An antibody Fv against a Bacillota anti-sigma factor kinase

The starting design is an antibody Fv modelled against an anti-sigma regulatory factor, a serine/threonine protein kinase from Bacillota. It lies across two helical stretches of the target and an adjoining loop. All structures and binding outcomes here are computed predictions, not measurements.

Target sequence: MEAVEKTFVASLEEIPNIVGFVSETAAAMGVHPKRLMHIELAVEEAVANICSYAYEIPPGEVTVKIAQESTMVRIEMSDTGVPFDPLAMETPDIKSELEKRQVGGLGIFLIRRMLDEVHYSRIGERNILSLAVHYGEK

Starting design: VH: EVQLVESGGGLVKPGGSLKLSCAASGFTSNYVLSSWVRQTPEKRLEWVAMILDDGSNKYYPDSVKGRFTISRDNAKNTLYLQMSSLRSEDTAMYYCARLNLETLGFYWGQGTLVTVSA VL: DIQMTQSPASQSASLGESVTITCLASQTIRKFLAWYQQKPGKSPQLLIYAANMLADGVPSRFSGSGSGTKFSFKISSLQAEDFVSYYCQQMYGVRVTFGGGTKLEIK

This is the structural model for those sequences.
């Protein structure tokens, strides 16, 4: 199992570089072009959330690790910011007036359905968002 | 051959009710979001209801909240819109639409016309 | 709600010309934007998804670009069948919204 890892400044202007790194690396590992589009959308959203919410005193860093597994490619994005679960921003229950005014929840909802695996964990002082897609044909 | 077929439209007086249906056929399992969207006589497009794949999360714009209810019957692959307290401004062509997860775009039915007038 | 401001509302052009239609979002929608074509008497049909991805079967003279709040839709080398209406739609917010539409008319 090969893994590629790179650390970036967690800033909005770095997003194109991070997306490019992930997309090129995933393509080299055999991910289908249509799945690359899904990965790019997911990574952009995830990094934007880290830039917006993980660090009270920006900029911080985001570390991106991409690895081949037996049937899929896994992308892990980690930061050392405050605990922040971007998956909790999925569309919530409509009972609350505050929930009616939430911003951007459909983006995460769609990303979560487009990828084969999406999960968040907090390990030590690191937030880790893990994404995975099957490679090869579709 | 993917199809969405709306039905239940017609002429109704203000204050009346209608229930729209949308039967789906030929769809793959890759849709997770369904919507009703209307097109007014002025050609404006306005969503009026949305339901997520779990069936419990439903959303409405303020213009129809409390008057319209979206629901779905997964066994029949059918989407519904219950409309009540209809007003003349509800006159529109009503489309059902389903999100294609592969394209992140909606596939639209043919529409059913609802006319609200005295 | 996320407001989508589409311009122009109407546009005249000649066969073979190019036109550009713009949509502005009141807040970032990343790339969660679609463009639809609507012929008279028909339902909207998807042309562009994810801001810049061409839907299957759509001619290459159609293109889209943009991210964040500003998006463009371009038709190159206009054909007779292109003189119809076009709409953008955001689906980043739970409450999806549409641009006001653009009617393209032949000069």
């Amino acid at each position: 199992m090969e893994a590629v890892e790179k650390t970036f400044v967690a800033s909005l202007e770095e997003i194109p570089n991070i997306v490019g790194f992930v997309s090129e690396t995933a393509a080299a590992m055999g991910v289908h072009p249509k799945r690359l589009m899904h990965i790019e959308l997911a990574v952009e959203e995830a990094v934007a959330n880290i830039c917006s919410y993980a660090y009270e005193i920006p900029p911080g860093e985001v570390t991106v690790k991409i690895a081949q597994e037996s049937t899929m490619v896994r992308i892990e994005m980690s930061d050392t910011g405050v605990p922040f679960d971007p998956l909790a921003m999925e569309t919530p229950d409509i009972k609350s007036e505050l929930e009616k005014r939430q911003v951007g929840g459909l983006g995460i909802f769609l990303i979560r359905r487009m990828l084969d695996e999406v999960h968040y964990s907090r390990i030590g002082e690191r937030n880790i968002l893990s994404l995975a897609v099957h490679y090869g044909e579709k | 051959e993917v199809q969405l077929v709306e039905s239940g439209g017609g002429l109704v007086k203000p204050g009346g009710s209608l229930k729209l249906s949308c039967a789906a056929s030929g769809f793959t399992s890759n849709y997770v979001l369904s919507s009703w969207v209307r097109q007014t006589p002025e050609k404006r497009l306005e969503w009026v209801a949305m339901i997520l794949d779990d069936g419990s999360n439903k959303y409405y714009p303020d213009s129809v909240k409390g008057r319209f209810t979206i629901s779905r019957d997964n066994a029949k692959n059918t989407l519904y819109l219950q409309m009540s307290s209809l007003r003349s401004e509800d006159t529109a062509m009503y489309y059902c639409a389903r999100l294609n997860l592969e394209t992140l775009g909606f596939y639209w039915g043919q529409g059913t016309l609802v006319t609200v007038s005295a | 709600d996320i407001q989508m401001t589409q311009s122009p509302a109407s546009q005249s052009a000649s066969l073979g010309e190019s036109v550009t239609i713009t949509c502005l979002a009141s807040q970032t929608i990343r790339k969660f934007l679609a463009w639809y074509q609507q012929k008279p008497g028909k339902s909207p049909q998807l042309l562009i998804y994810a801001a810049n991805m061409l839907a299957d079967g759509v001619p290459s003279r159609f293109s889209g670009s943009g991210s964040g709040t500003k998006f463009s839709f371009k038709i190159s080398s206009l054909q007779a069948e292109d003189f119809v209406s076009y709409y953008c739609q955001q689906m980043y917010g739970v409450r999806v919204t549409f641009g006001g539409g653009t009617k393209l008319e032949i000069k």

Residues are numbered sequentially along each chain, not by an antibody scheme. The heavy chain mainly covers the target helix carrying L106, F109, L110, R113 and M114, using V32 and L33 of CDR-H1, L52 of CDR-H2, and L101 and L104 of CDR-H3. Heavy-chain D53 and E102 form salt bridges with target R113 and K34, respectively.

On the other helix, light-chain Y49 and A50 rest on target M37, light-chain K31 meets target L41, and light-chain R30 reaches target E44 and E45. Light-chain F32 lies against target G107 and L110, while light-chain Y92 spans from target E45 to the region around G104.

Candidate 1. The change is light-chain K31V, in CDR-L1. Judged against the starting design, its predicted hold on the target is looser. Lysine lies against target L41, whereas the shorter valine only grazes target E40. Light-chain Y92 also gains contact with target V103 but loses its hydrogen bond and packing with target E45, so the cost may extend beyond the changed site. Lysine stays.

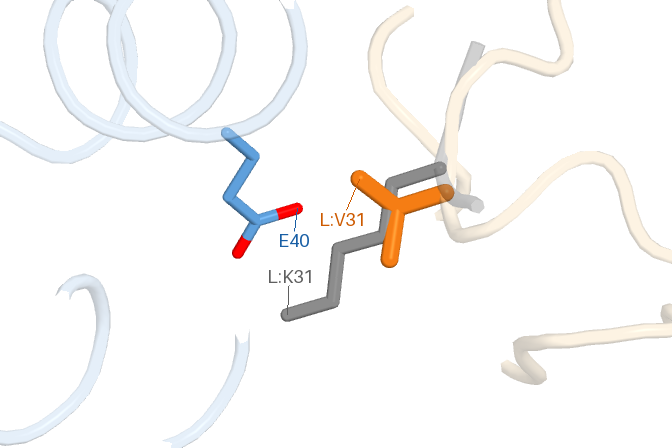
Light-chain K31V near target E40, with the old binder laid onto the new pose, the old side chain in gray, the new one in orange and the target in blue. In every panel, a dashed line is a polar contact in that particular model; the discussion ignores those that don't recur across predictions.

Candidate 2. With light-chain R30Y introduced in CDR-L1, predicted affinity holds about steady. Tyrosine keeps arginine's packing against target E44 but gives up the salt bridge to E45, and light-chain V94 picks up target L106. The bridge appears dispensable in this setting, perhaps because the ring and the added contact compensate. The change is not carried forward.

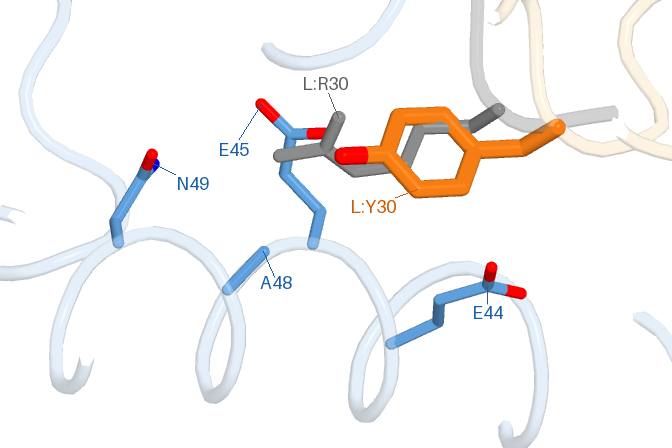
Light-chain R30Y with target E44, E45, A48 and N49.

Candidate 3. Once light-chain Y92W is introduced in CDR-L3, the modelled interaction weakens. Tyrosine hydrogen-bonds to target E45, fits against E45, G104 and G107, and makes a backbone hydrogen bond with L106. Tryptophan retains only the G104 contact, probably because its larger ring, lacking a hydroxyl, cannot sit the same way. Light-chain V94 gains target L106, but heavy-chain E102 loses its bridge to target K34. Tyrosine stays.

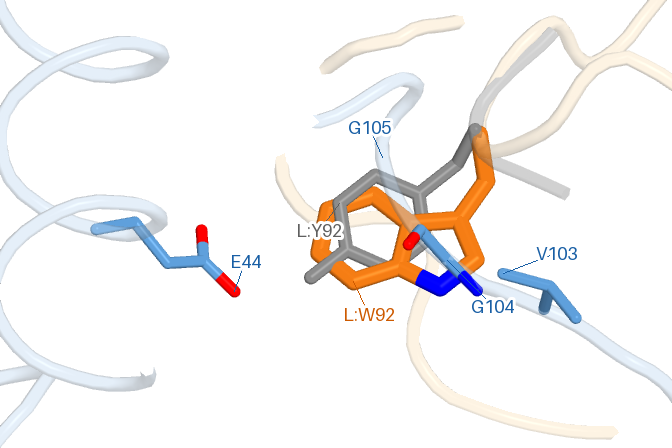
Light-chain Y92W with target E44, V103, G104 and G105, the old binder overlaid on the new pose.

Candidate 4. Heavy-chain L104F, in CDR-H3, gives a looser predicted hold than the starting design. Phenylalanine keeps leucine's contacts with target L110 and M114 and also reaches L41, while light-chain Y92 stops packing against target E45. The extra reach does not pay, possibly because the ring crowds the space between the helices. The change is dropped.

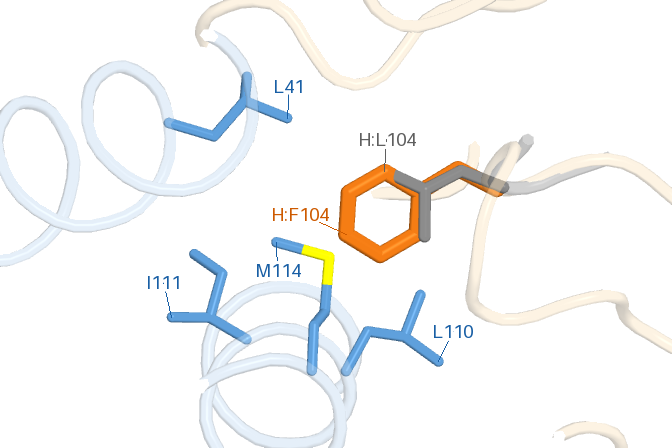
Heavy-chain L104F among target L41, L110, I111 and M114.

Candidate 5. With light-chain Y92I in place, computed affinity falls. Isoleucine touches target V103 in place of tyrosine's whole network, and light-chain F32 comes away from target G107 and L110. A short, branched side chain seems unable to span this site, and a new salt bridge from light-chain R30 to target E44 does not make up the difference. The starting design remains the best so far.

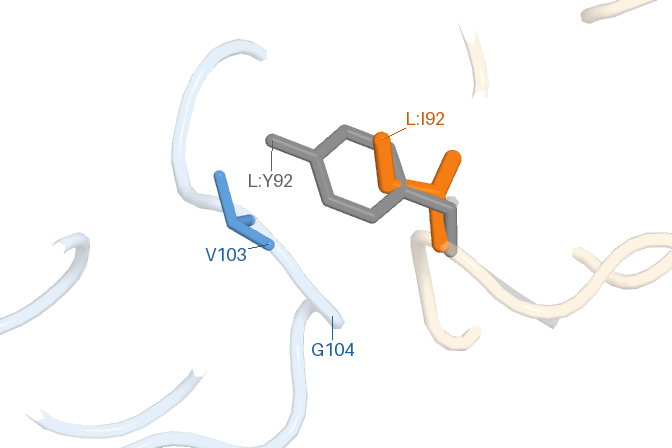
Light-chain Y92I beside target V103 and G104, the old binder overlaid on the new pose.

Candidate 6. Once light-chain A50D is made in CDR-L2, the predicted interaction weakens sharply. Alanine sits against target M37, but the aspartate variant cannot be placed on the target reliably, so its contacts are unknown. A plausible cause is the cost of pressing a charged group against nonpolar methionine. Alanine stays.

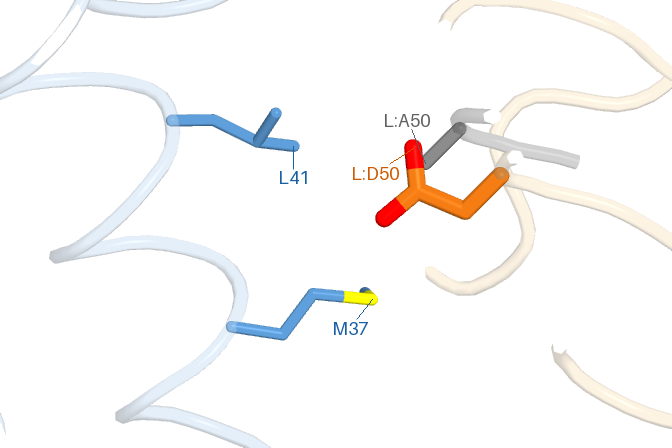
Light-chain A50D with target M37 and L41.

Candidate 7. Heavy-chain D54E, in CDR-H2, has a firmer predicted hold than the starting design. Aspartate makes no consistent contact, whereas glutamate forms a salt bridge with target R113. Its extra methylene probably brings the same negative charge within reach. Light-chain I2 and Y92 also gain packing against target V103. This becomes the best design so far, and D54E is carried forward.

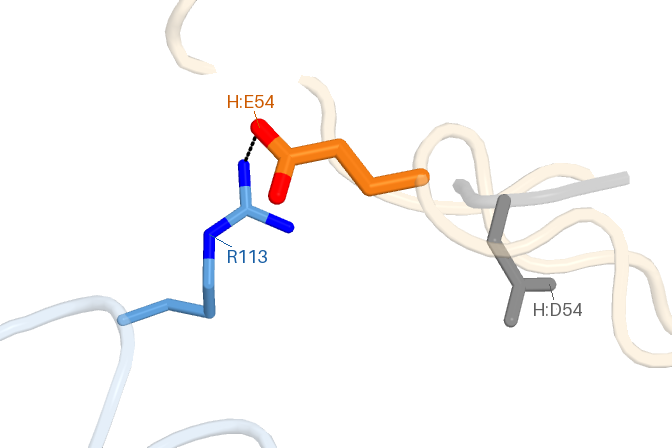
Heavy-chain D54E and target R113.

Candidate 8. With light-chain G93T added in CDR-L3, predicted affinity drops. In the D54E design, glycine makes a backbone hydrogen bond with target V103; threonine loses it and merely brushes G104 and L106. Heavy-chain Y59 gains target I94, but heavy-chain L99 loses target L110, and light-chain I2 and F32 lose target V103 and G107, respectively. Glycine's flexibility may matter for that backbone bond, and glycine is retained.

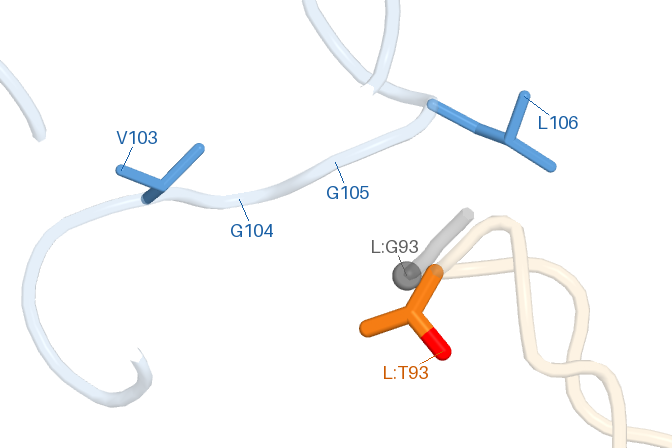
Light-chain G93T alongside target V103, G104, G105 and L106.

Candidate 9. Once heavy-chain L33G is introduced in CDR-H1, the modelled interaction becomes much weaker. Leucine only skims target L106 in the best design so far, and glycine has no lasting contact. Light-chain I2 and V94 also lose target V103 and G105, respectively. Leucine's slight contact does not explain so large an effect; it may support the surrounding loops. The change is dropped.

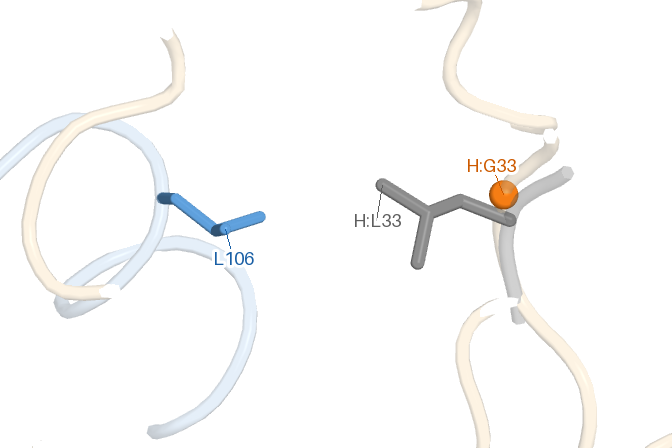
Heavy-chain L33G near target L106.

Candidate 10. The change is heavy-chain L104V. Judged against the best design so far, its predicted hold is firmer. Valine keeps target M114 and exchanges L110 for M37, so it touches both helices. Light-chain Q27 also gains a hydrogen bond to target Q102. Together with the phenylalanine result, this suggests that a compact hydrophobic side chain fits here best. L104V is carried forward alongside D54E.

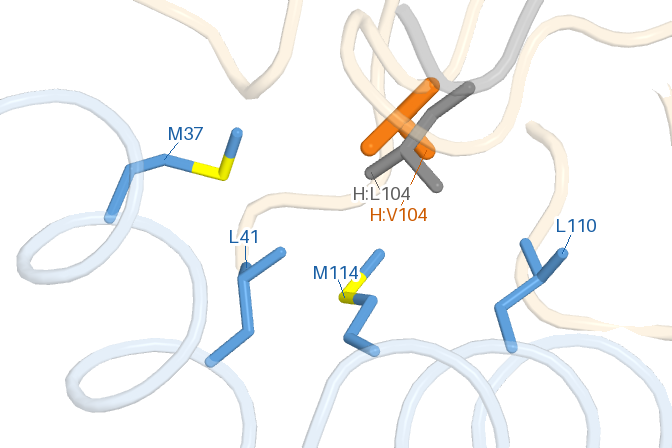
Heavy-chain L104V among target M37, L41, L110 and M114.

Candidate 11. With light-chain R30L introduced, computed affinity falls steeply. Leucine lies against target E44 and E45 without arginine's salt bridge. Heavy-chain E102 and V104 lose packing with target K34 and M114, respectively, and the light-chain Q27 hydrogen bond disappears. Since tyrosine is tolerated in the starting design, the missing bridge is unlikely to be the whole cause; a wholly nonpolar group may suit these acids poorly. Arginine stays.

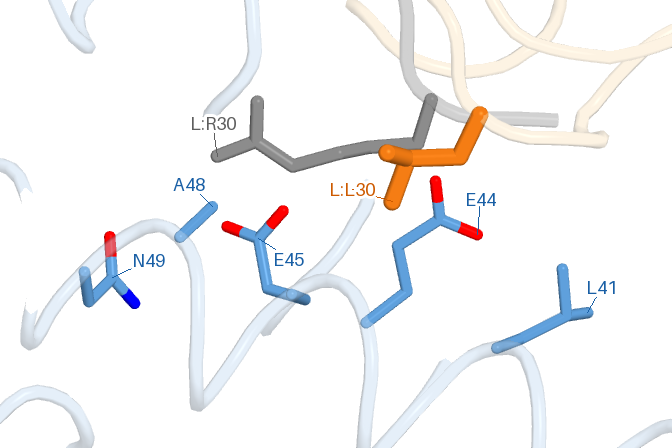
Light-chain R30L with target L41, E44, E45, A48 and N49.

Candidate 12. Once light-chain G93T is made in the design carrying D54E and L104V, the predicted interaction is essentially unaltered. Glycine and threonine both just graze target L106, although the light-chain Q27 hydrogen bond is lost. Here glycine has no backbone bond to target V103 to give up, which may explain the difference from candidate 8. The change is not kept.

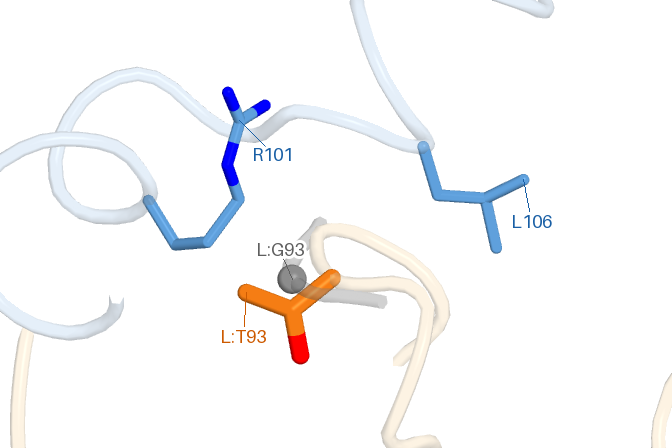
Light-chain G93T with target R101 and L106.

Candidate 13. Light-chain V94I, in CDR-L3, gives a predicted hold neither firmer nor looser than the best design so far. Both side chains rest on target L106, and the added carbon finds no new partner. Light-chain Q27 again loses target Q102 at no evident cost, suggesting that this bond contributes little. Valine stays.

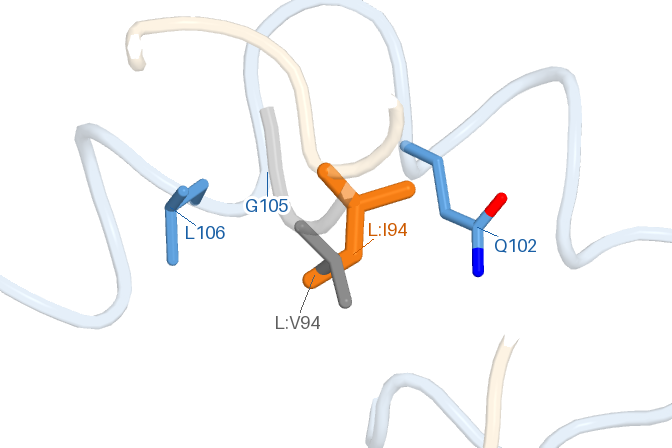
Light-chain V94I with target Q102, G105 and L106.

Candidate 14. With heavy-chain E102D introduced in CDR-H3, expected affinity stays about level. Glutamate packs and forms a salt bridge with target K34 and has a backbone hydrogen bond to H38. The shorter aspartate makes only glancing contact with target M37 and H38, and the light-chain Q27 bond goes too. The contacts do not explain why these losses cost so little. Glutamate is retained.

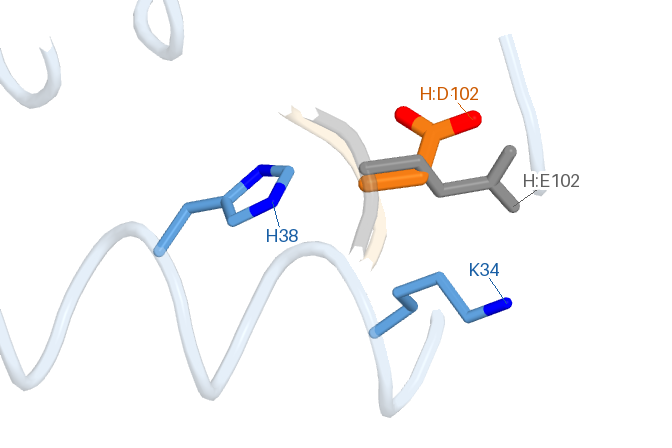
Heavy-chain E102D near target K34 and H38.

Candidate 15. Once light-chain Y92M is introduced, the computed interaction weakens greatly. Methionine only brushes target G104, G105 and L106, giving up tyrosine's hydrogen bond to E45 and its backbone bonds with L106 and G107. Heavy-chain V104 loses target M37 and M114, and light-chain Q27 loses target Q102. New salt bridges from light-chain R30 and K31 to target E44 and E40 do not compensate. A flexible side chain apparently cannot seat the loop as tyrosine does, and the change is dropped.

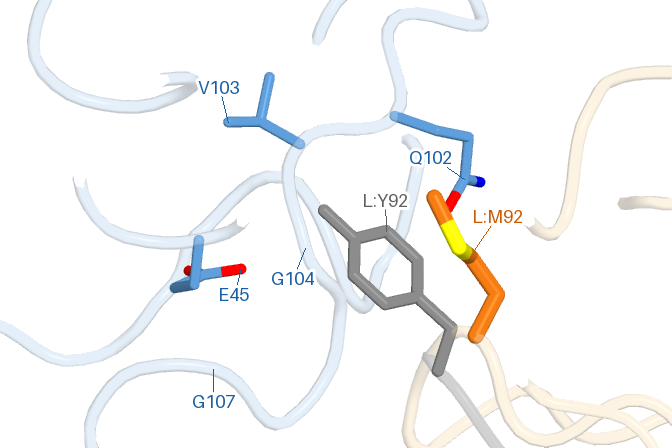
Light-chain Y92M with target E45, Q102, V103, G104 and G107.

Candidate 16. Heavy-chain L101K, in CDR-H3, has a far looser predicted hold than the best design so far. Leucine covers target L110, R113 and M114. Lysine keeps only R113, which likely trades hydrophobic packing for repulsion between positive charges. Heavy-chain E102 and V104 also lose packing with target K34 and M37, respectively, and the light-chain Q27 bond breaks. Leucine stays.

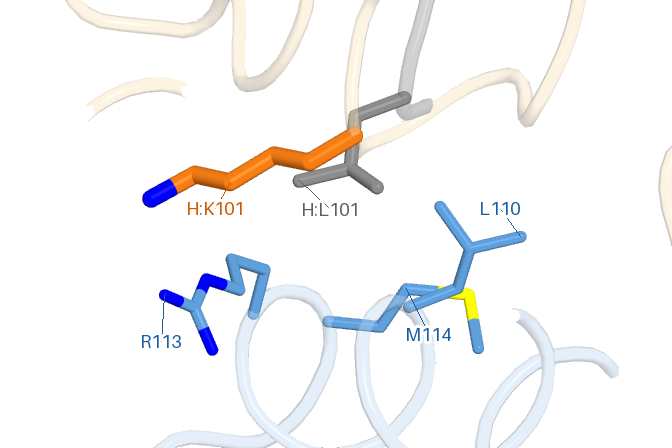
Heavy-chain L101K with target L110, R113 and M114.

Candidate 17. With light-chain Y92R in place, predicted affinity falls markedly. Arginine replaces the hydrogen bond to target E45 with a salt bridge, still packs against G104, and makes backbone bonds with G105, L106 and G107. These local contacts do not account for the drop. Elsewhere, heavy-chain E102 loses its bond to target H38, heavy-chain V104 loses target M114, and light-chain Q27 loses target Q102. Tyrosine's shape may matter to the wider fit, and tyrosine is kept.

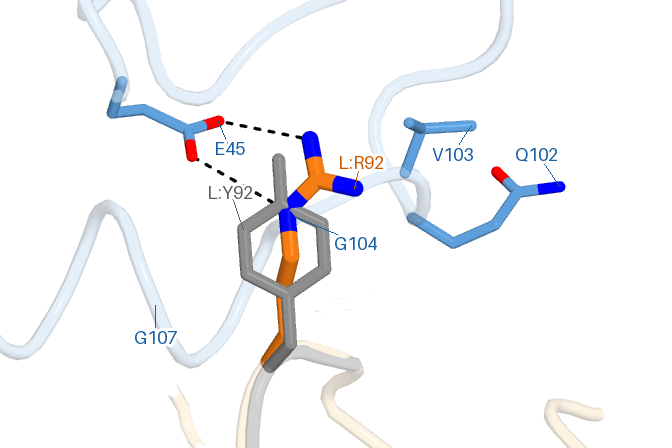
Light-chain Y92R with target E45, Q102, V103, G104 and G107.

The best design overall carries heavy-chain D54E and L104V, with the light chain unchanged. It is predicted to bind far better than the starting design, and its interface is modelled with confidence.

Final design: VH: EVQLVESGGGLVKPGGSLKLSCAASGFTSNYVLSSWVRQTPEKRLEWVAMILDEGSNKYYPDSVKGRFTISRDNAKNTLYLQMSSLRSEDTAMYYCARLNLETVGFYWGQGTLVTVSA VL: DIQMTQSPASQSASLGESVTITCLASQTIRKFLAWYQQKPGKSPQLLIYAANMLADGVPSRFSGSGSGTKFSFKISSLQAEDFVSYYCQQMYGVRVTFGGGTKLEIK

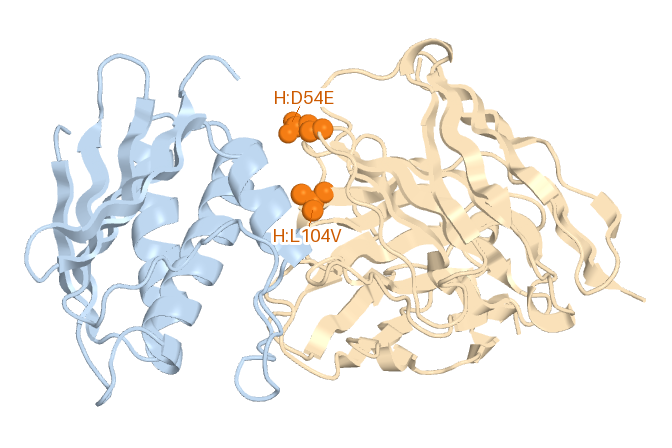
The final complex, with the target in pale blue, the binder in pale orange, and the side chains of heavy-chain D54E and L104V as orange spheres.

The predictions favor a binder that covers the target's nonpolar surface with closely fitting hydrophobic side chains. That means leucine at heavy-chain 101 against target L110, R113 and M114, and a compact valine at heavy-chain 104 between target M37 and M114. Alanine at light-chain 50 suits target M37, and leucine at heavy-chain 33 is favored over glycine despite little direct contact. Heavy-chain V32 and L52 on target F109, and light-chain F32 across both helices, extend this surface, though no candidate tests them.

Among the polar contacts, the predictions favor tyrosine at light-chain 92, linking target E45 to the region from G104 to G107; tryptophan, isoleucine, methionine and arginine all fall short. They also favor an acid long enough to reach target R113 from heavy-chain 54, lysine over valine at light-chain 31, and a large side chain with a polar tip at light-chain 30. Light-chain 94 and heavy-chain 102 tolerate the conservative changes tried, while light-chain 93 depends on its surroundings. The changes to avoid are charge at light-chain 50 or heavy-chain 101, added bulk at heavy-chain 104, and a purely nonpolar side chain facing target E44 and E45.